# A nanobody against the helical face of a response regulator

An isoleucine jutting from a helix marked the binding site on the target, a response regulatory domain-containing protein. Nearby lay a leucine, a serine and a pair of phenylalanines, bordered by a lysine-bearing loop and an acidic patch.

Target sequence: MRIVLAEDNDILRKSLSFFLESKGYNVDQFSDGKDALGAIKNNSYDLILTDINMPGISGMEITQYVRQTLNLDIPVIILTSSGVEQTELDSFDIGANEFIAKPVSPAVLLVRINKLLNVRA

Starting nanobody (VHH): QLQLVESGGGLVQPGGSLRLSCEASGFTVSIAYMYWYRQAPGKQRELVAFILGEDVTGYADSVKGRFTISRDNAKNTVYLQMNSLRPEDTAIYYCVTLQLERSGNIAYWGKGTPVTVSS

In silico complex, binder last:
């Protein structure tokens, strides 16, 4: 299972990648959304995990591009700041599958990832 | 004000042990993202270990099996138990926390505690 992790904070990005890899996932990590989109265009991924706030291309814009331009159904989890209810609603409108407020429990994150990857018809 | 104070560093022989402490104030470690980083002379800072939220832990490959991160919530303190120390473990060790705010993730670094592994 290959996961895109788009997170501009180096400390958070590396620790989340370490955690997910320890659970058997292959994680391609990116510090900006342009590089993440480039990888999504050129490779097959099973899930996209993205922070909502990144300079340049946001997690919202990544989701919109994946759904509307690439026409892909890849599961998308957006990590967002707590207390941003309107942004959460907007994320679902553009096609995000899950929204997780930070600080994220790694155990909850893993449960959500497993749910999305194991839900296949 | 948020503060991180590391202690427990020193000079130790190869094969020895040290326990580093990071006492936190201004926030609660029990649910925080806590990290140990180190920086050897002339090298970049590198991740050593982390404890996230309720007890999800991780370690750099170079220290796995030798180092253990833990915390004491009553003392608001995070520990790094370092066993089977090697000369390549020589570094300044930093305690780090991420504060997750609306505007982004803010990293706070302690001043560091030096560890020297030498015969």
């Amino acid at each position: 299972m290959r996961i895109v992790l788009a997170e501009d904070n180096d400390i958070l990005r590396k620790s989340l990648s370490f955690f997910l890899e320890s659970k058997g996932y292959n994680v391609d990590q990116f510090s900006d959304g342009k590089d993440a989109l480039g990888a999504i265009k050129n490779n097959s991924y099973d899930l996209i995990l993205t922070d909502i706030n990144m300079p340049g291309i946001s997690g919202m814009e990544i989701t919109q591009y994946v759904r509307q331009t690439l026409n892909l159904d890849i599961p998308v989890i957006i990590l967002t700041s707590s207390g941003v209810e309107q942004t959460e609603l907007d994320s679902f409108d553009i096609g995000a599958n899950e929204f997780i407020a930070k600080p994220v429990s790694p155990a909850v994150l893993l449960v959500r990832i497993n749910k999305l990857l194991n839900v296949r018809a | 004000q948020l503060q991180l104070v590391e202690s427990g560093g020193g000079l130790v022989q190869p094969g020895g042990s040290l326990r580093l402490s990071c006492e936190a104030s201004g926030f609660t470690v029990s649910i925080a993202y806590m990290y140990w980083y180190r920086q050897a002379p002339g090298k970049q800072r590198e991740l050593v270990a982390f404890i996230l939220g309720e007890d999800v832990t991780g370690y750099a490959d170079s220290v796995k099996g030798r180092f253990t991160i833990s915390r004491d919530n009553a003392k608001n303190t995070v520990y790094l138990q370092m066993n089977s120390l090697r000369p390549e473990d020589t570094a300044i060790y930093y305690c780090v926390t991420l504060q997750l705010e609306r505007s982004g993730n803010i990293a706070y670094w302690g001043k560091g505690t030096p560890v020297t592994v030498s015969s």

All structures and binding outcomes described here came from computation, and none was measured. Residues are numbered sequentially along each chain, without an antibody numbering scheme. Each variant was built from and compared with the baseline, the best design up to that point.

## The center of the interface

Variant 1 combined Tyr33Gly, Leu98Phe and Arg102Ala. Binder Tyr33, in CDR1, had rested on target Leu12 and Val104 and hydrogen-bonded to the Val104 backbone. In CDR3, Leu98 had covered target Ile11 and Leu12, while Arg102 had grazed target Asn53 and Ser81. The variant was a far poorer predicted binder and could not be placed reliably on the target. Losing the tyrosine or crowding position 98 could each have been responsible.

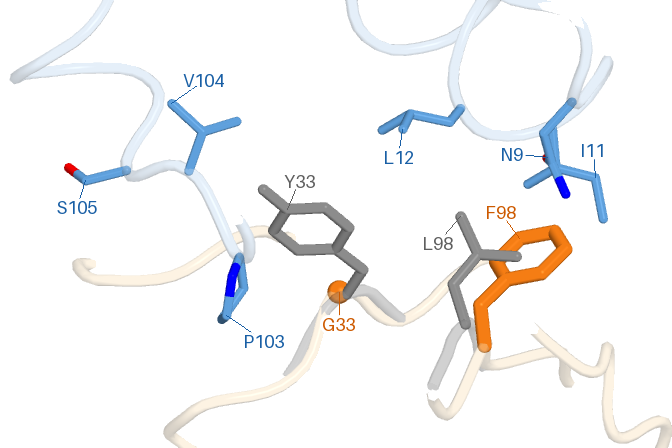
Leu98Phe and Tyr33Gly laid onto the baseline pose near target Ile11, Leu12 and Val104, with old side chains gray, new ones orange and target residues blue. Each close-up shows one of several predicted models, with close polar atoms joined by dashes; the text goes by what most predictions agree on, which may be fewer bonds.

Variant 2 paired Tyr33Glu with Tyr59Arg, replacing the ring on target Leu12 and Val104 and a CDR2 tyrosine that had brushed target Phe18. The calculation strongly disfavored it, and no dependable pose emerged. A carboxylate probably suited that nonpolar patch badly, although its effect was not isolated.

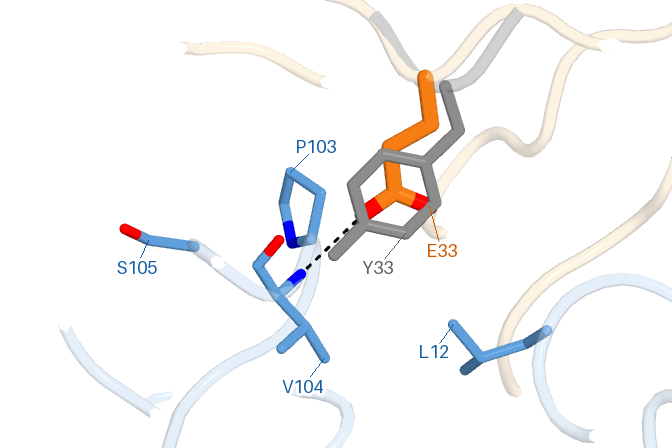
Tyr33Glu beside target Leu12, Pro103 and Val104.

Variant 3 carried Tyr33Gly, Leu98Tyr and Leu100Thr. Besides the side chains on target Leu12, it altered the CDR3 leucine that had lain against target Lys102 and Pro103. It was far inferior by the score, with no trustworthy placement. Nonpolar packing may have been lost on both the helix and the loop.

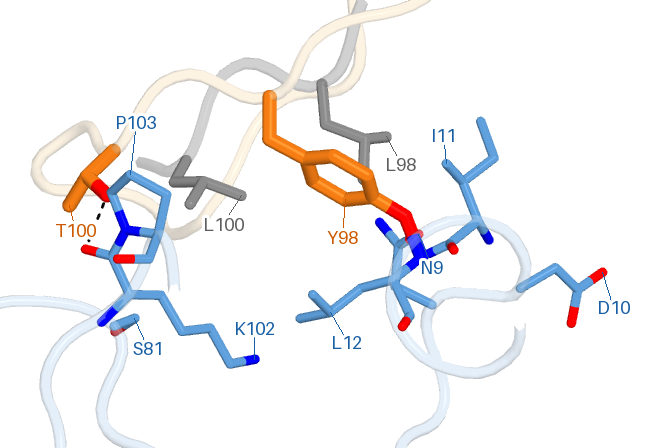
Leu98Tyr and Leu100Thr near target Ile11, Leu12, Lys102 and Pro103.

Variant 4 made only Leu98Gln, over target Ile11 and Leu12. This mutation was expected to reduce affinity sharply, and the binding geometry became uncertain. Glutamine is close to leucine in size, so the likely cost was burying a polar amide against hydrocarbon side chains that offer it no hydrogen bonds.

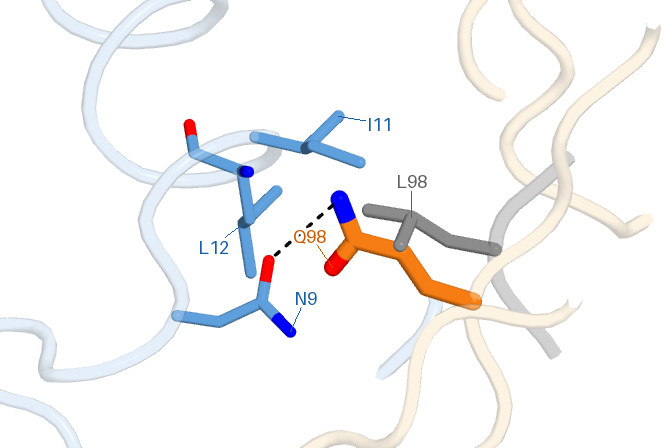
Leu98Gln facing target Asn9, Ile11 and Leu12.

In variant 5, Tyr33Trp enlarged the ring that had sat on target Leu12 and bonded to the backbone of target Val104. The result was a poorer predicted binder without a settled pose. Aromatic character alone seemed insufficient, perhaps because an indole is bulkier and cannot put its hydrogen-bond donor where the tyrosine hydroxyl had been.

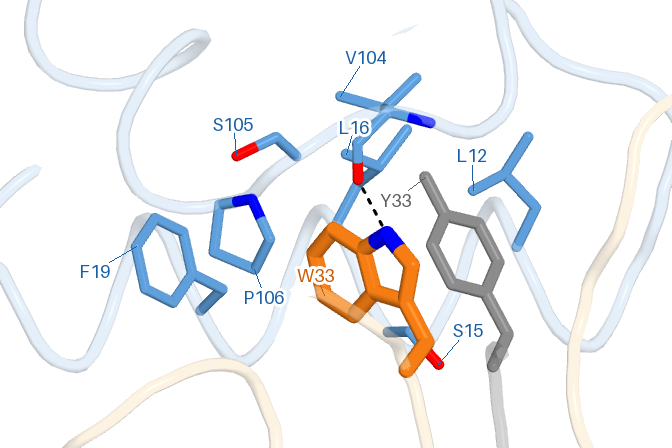
Tyr33Trp among target Leu12, Leu16, Val104 and Pro106.

Variant 6 brought together Tyr35Ser, Leu100Ile and Arg102Tyr. Binder Tyr35 had contacted target Ile11 and Ser15, hydrogen-bonding to the latter, while Leu100 had met target Lys102 and Pro103 and Arg102 had skimmed the rim. The calculation heavily disfavored the set and left its contacts unresolved. Serine keeps a hydroxyl but was probably too short to stand in for tyrosine, though the other mutations may have contributed.

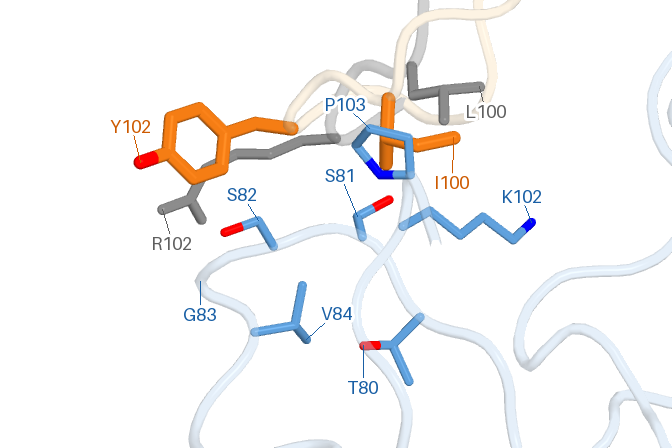
Leu100Ile and Arg102Tyr near target Ser81, Ser82, Lys102 and Pro103.

## The acidic patch and the phenylalanine pair

Variant 7 comprised Leu52Ile, Asn105Asp and Ala107Pro. Binder Leu52 had touched target Ser15, Asn105 had hydrogen-bonded to target Glu7 and Asn9, and Ala107 had only just reached target Ile11. It was level with the baseline by the score and was not kept. Ile52 added contact with target Pro106, and Pro107 settled on target Ile11. Asp105 retained the backbone hydrogen bond with target Asn9 and formed a salt bridge to target Lys102, but lay near target Glu7 and Asp51. Repulsion from those acids may have canceled the gains.

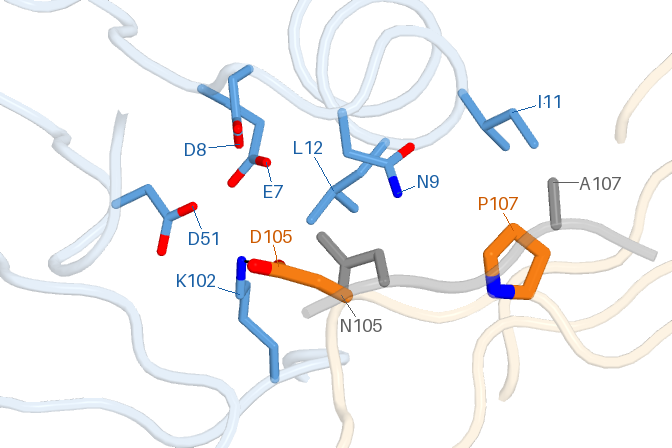
Asn105Asp and Ala107Pro with target Glu7, Ile11, Asp51 and Lys102.

Variant 8 changed CDR2 through Phe50Tyr, Leu52Trp and Val56His. Phe50 had leaned on target Ser15 and Phe18, Leu52 on the same serine, and Val56 on target Phe19 and Pro106. It was inferior by the score, and its placement was doubtful. Added bulk over the helix or added polarity near the phenylalanines could have explained this.

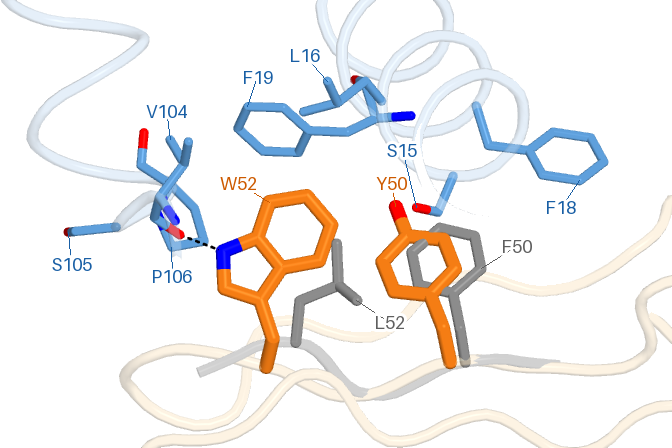
Leu52Trp and Phe50Tyr near target Ser15, Phe18 and Phe19.

Variant 9 introduced Val56Tyr alone, where the valine had met target Phe19 and Pro106. Predicted binding was essentially unchanged, so the baseline stood. The tyrosine touched the same residues, suggesting that its extra surface had found nothing further to cover.

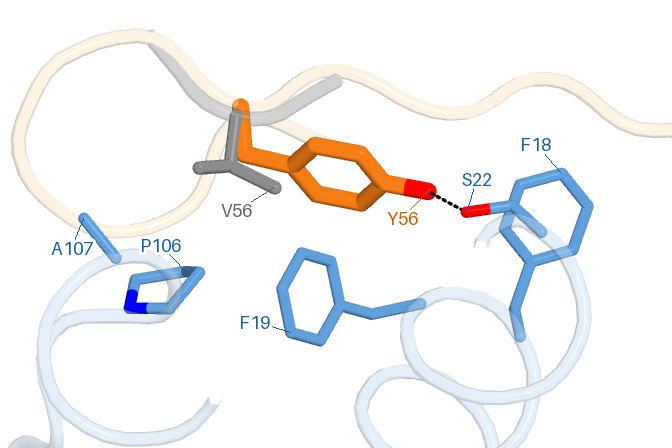
Val56Tyr beside target Phe18, Phe19 and Pro106.

Variant 10 joined Phe50His to Val56Gln, replacing side chains that had rested on target Phe18 and Phe19, respectively. It was a much poorer predicted binder, with no reliable complex to inspect. Both mutations put polar groups opposite aromatic rings, which probably made poor compensation for the water those groups would have to shed.

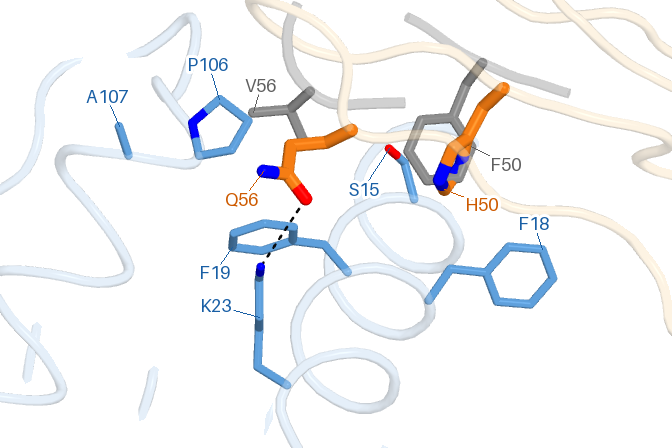
Phe50His and Val56Gln near target Ser15, Phe18, Phe19 and Pro106.

## The helix and loop opposite CDR1

Variant 11 contained Tyr35Lys, Val56Ile and Leu100Phe. Binder Tyr35 had engaged target Ile11 and Ser15, Val56 target Phe19 and Pro106, and Leu100 target Lys102 and Pro103. The combination was expected to reduce affinity greatly and gave no credible pose. A charge beside target Ile11 was a plausible cause, but the mutations could not be judged separately.

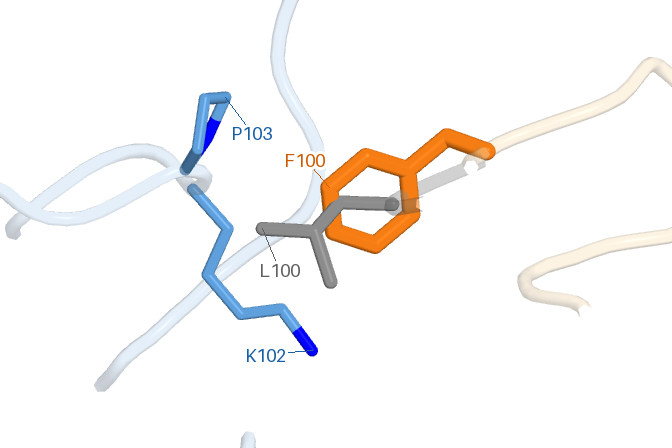
Leu100Phe laid onto the baseline pose beside target Lys102 and Pro103.

Variant 12, Tyr35Phe, removed just the hydroxyl from the residue that had hydrogen-bonded to target Ser15. The calculation disfavored it and no longer placed the nanobody with confidence. Since the ring remained, the hydrogen bond appeared to matter in its own right.

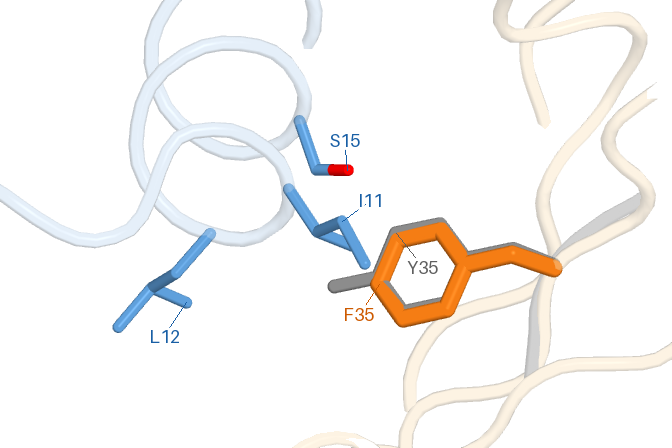
Tyr35Phe facing target Ile11, Leu12 and Ser15.

Variant 13 combined Tyr33Arg, at the contact with target Leu12 and Val104, and Leu100Trp, at the contact with target Lys102 and Pro103. It was far inferior by the score, and its interface was undefined. A flexible, charged arginine probably replaced the tyrosine ring poorly, and the tryptophan may also have been too large.

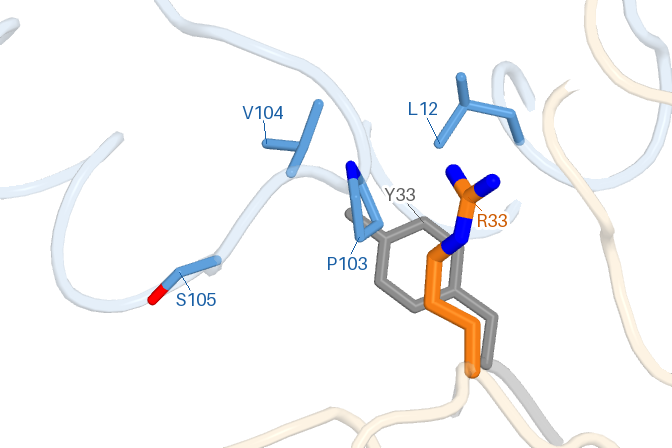
Tyr33Arg near target Leu12, Pro103 and Val104.

Variant 14 carried Tyr33Val, Leu52Phe and Glu101Asn. Binder Tyr33 had bonded to target Val104, Leu52 had lain on target Ser15, and Glu101 had made glancing contact with target Ser81. A large loss of affinity was predicted, with no firm binding arrangement. Valine could not supply the tyrosine's hydrogen bond, a possible cause consistent with the other substitutions at position 33.

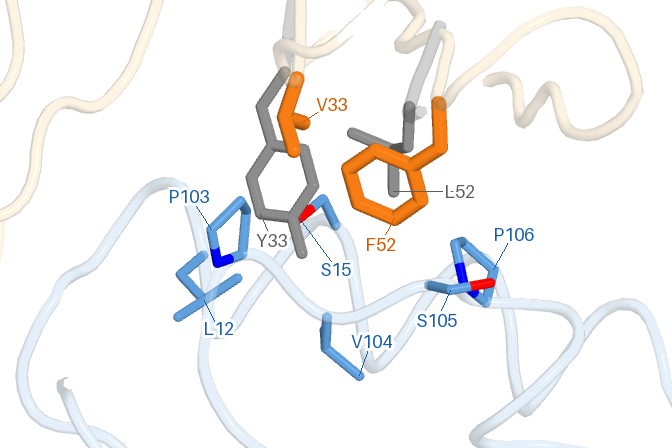
Tyr33Val and Leu52Phe with target Leu12, Ser15, Val104 and Pro106.

## The flanks under CDR2 and CDR3

Variant 15 made the single mutation Val56Phe, at the contact with target Phe19 and Pro106. It was a better predicted binder and became the baseline. The new ring lay against target Phe18, Phe19 and Ser22, giving up the proline. Packing on both phenylalanines was the likely benefit. Tyrosine had brought no such gain, perhaps because its hydroxyl favored a different ring position.

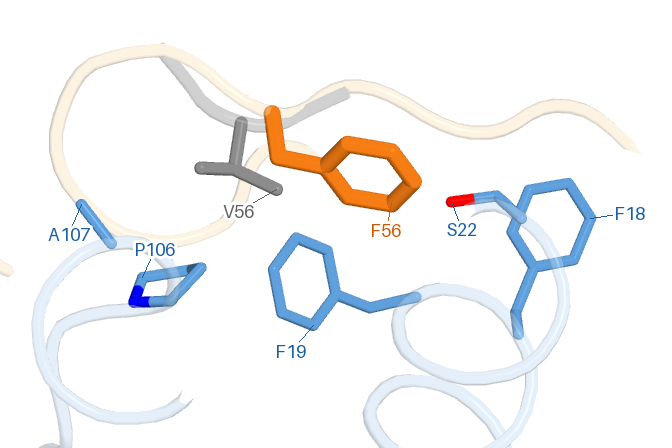
Val56Phe beside target Phe18, Phe19 and Ser22.

Variant 16 added Phe50Thr to this baseline, exchanging the ring that had covered target Ser15 and Phe18. It was inferior by the score and yielded no dependable contacts. Threonine was probably too short and polar to cover the same stretch of helix.

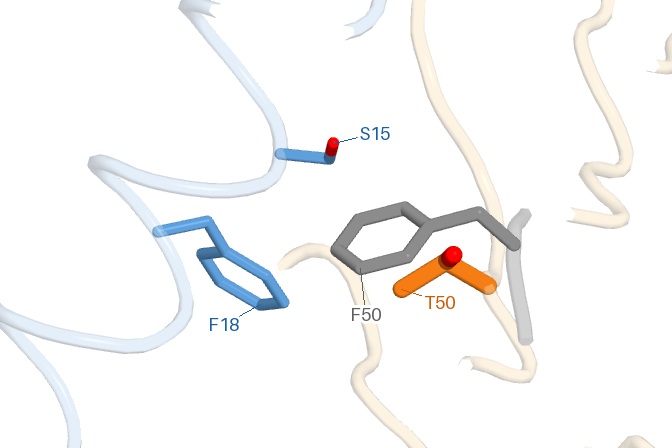
Phe50Thr opposite target Ser15 and Phe18.

Variant 17 combined Leu52Ile, Leu100Phe and Arg102Ala. In the current baseline, binder Leu52 had touched target Ser15 and Pro106, Leu100 had rested on target Lys102 and Pro103, and Arg102 had made a backbone hydrogen bond with target Asn53. The calculation strongly favored the variant, and all its mutations were carried forward.

Phe100 kept the loop contacts, reached target Leu12 and made a backbone hydrogen bond with target Ser82. Ile52 retained only target Pro106, Ala102 merely grazed target Asn53 and Ser81, and Tyr33 lost a contact with target Pro103. A ring spanning helix and loop was a plausible source of the gain, but no variant isolated it. Each mutation had appeared earlier in a neutral or disfavored set, a reminder that a group's outcome need not describe its members.

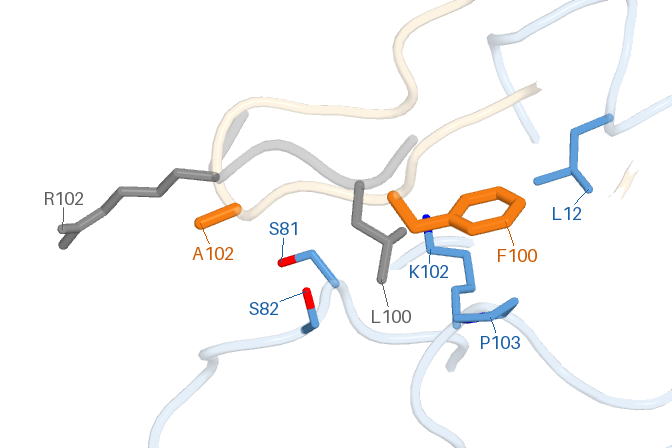
Leu100Phe and Arg102Ala near target Leu12, Ser82, Lys102 and Pro103.

## Around target Ile11

Variant 18 introduced Val96Phe at the base of CDR3, where the valine had scarcely reached target Ile11. It was a poorer predicted binder and was set aside. Phe96 did pack against that isoleucine, while Tyr33 gained contact with target Pro103 and Leu98 with target Asn9. However, binder Asn105 lost its hydrogen bonds with target Asn9 and Asp51. The larger ring may have shifted the interface, trading well-aligned polar bonds for less valuable packing.

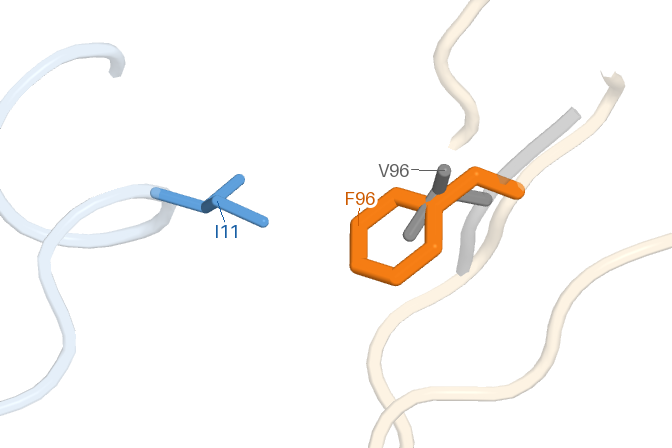
Val96Phe beside target Ile11.

Variant 19 paired Ile31Gly with Leu98Val. Binder Ile31, in CDR1, had made no lasting contact, whereas Leu98 had covered target Ile11 and Leu12. The pair was expected to enhance affinity and was kept. Val98 preserved those contacts and added target Asn9, Tyr33 gained target Leu16 and Pro106, and Ile52 gained target Ser15. A shorter, still nonpolar side chain may have let the nanobody sit closer. Gly31 remained off the target, so any contribution it made was not explained by contacts.

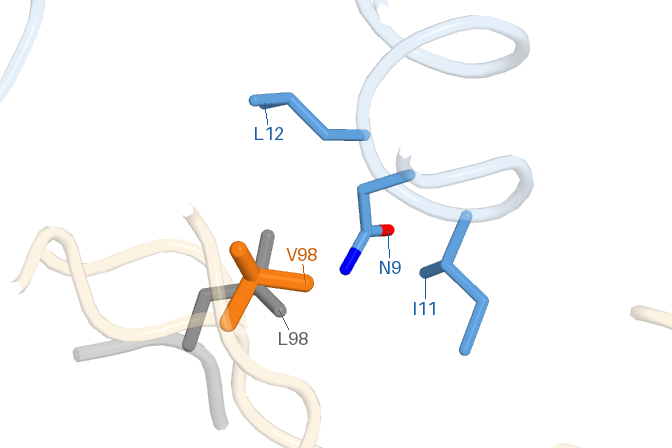
Leu98Val facing target Asn9, Ile11 and Leu12.

## The interface as a whole

Variant 19 was the best design overall and a far better predicted binder than the start. It carried Ile31Gly, Leu52Ile, Val56Phe, Leu98Val, Leu100Phe and Arg102Ala.

Final sequence: QLQLVESGGGLVQPGGSLRLSCEASGFTVSGAYMYWYRQAPGKQRELVAFIIGEDFTGYADSVKGRFTISRDNAKNTVYLQMNSLRPEDTAIYYCVTVQFEASGNIAYWGKGTPVTVSS

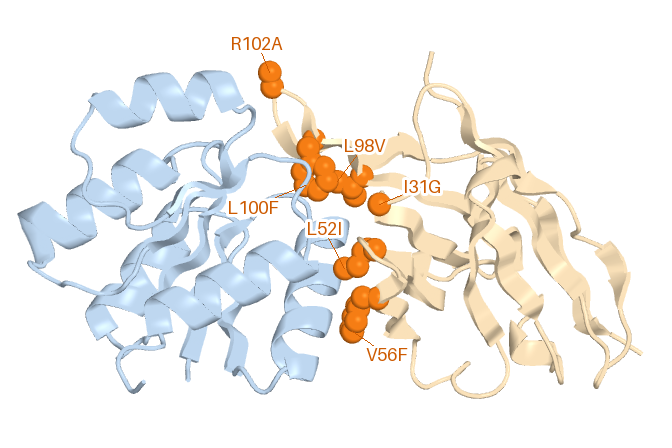
The final complex, with the target pale blue, the binder pale orange and side chains that differ from the start shown as orange spheres.

The predictions favored a largely nonpolar binder surface anchored by well-placed hydrogen bonds. At its center, Tyr33 covered target Leu12 and bonded to the backbone of target Val104, while Tyr35 covered target Ile11 and bonded to target Ser15. Phenylalanines at binder positions 50 and 56 suited target Phe18 and Phe19. A compact aliphatic residue at 98 and a phenylalanine at 100 belonged to favored combinations, as did Gly31, Ile52 and Ala102, though their individual shares were unknown. At the polar edge, neutral binder Asn105 bonded to target Glu7, Asp51 and Lys102 without bringing another negative charge.

The calculations argued against replacing either central tyrosine, even with another aromatic residue, and against a polar side chain at 98, a small one at 50 or a bulky one at 96. They favored added nonpolar contact where it left the anchoring hydrogen bonds intact.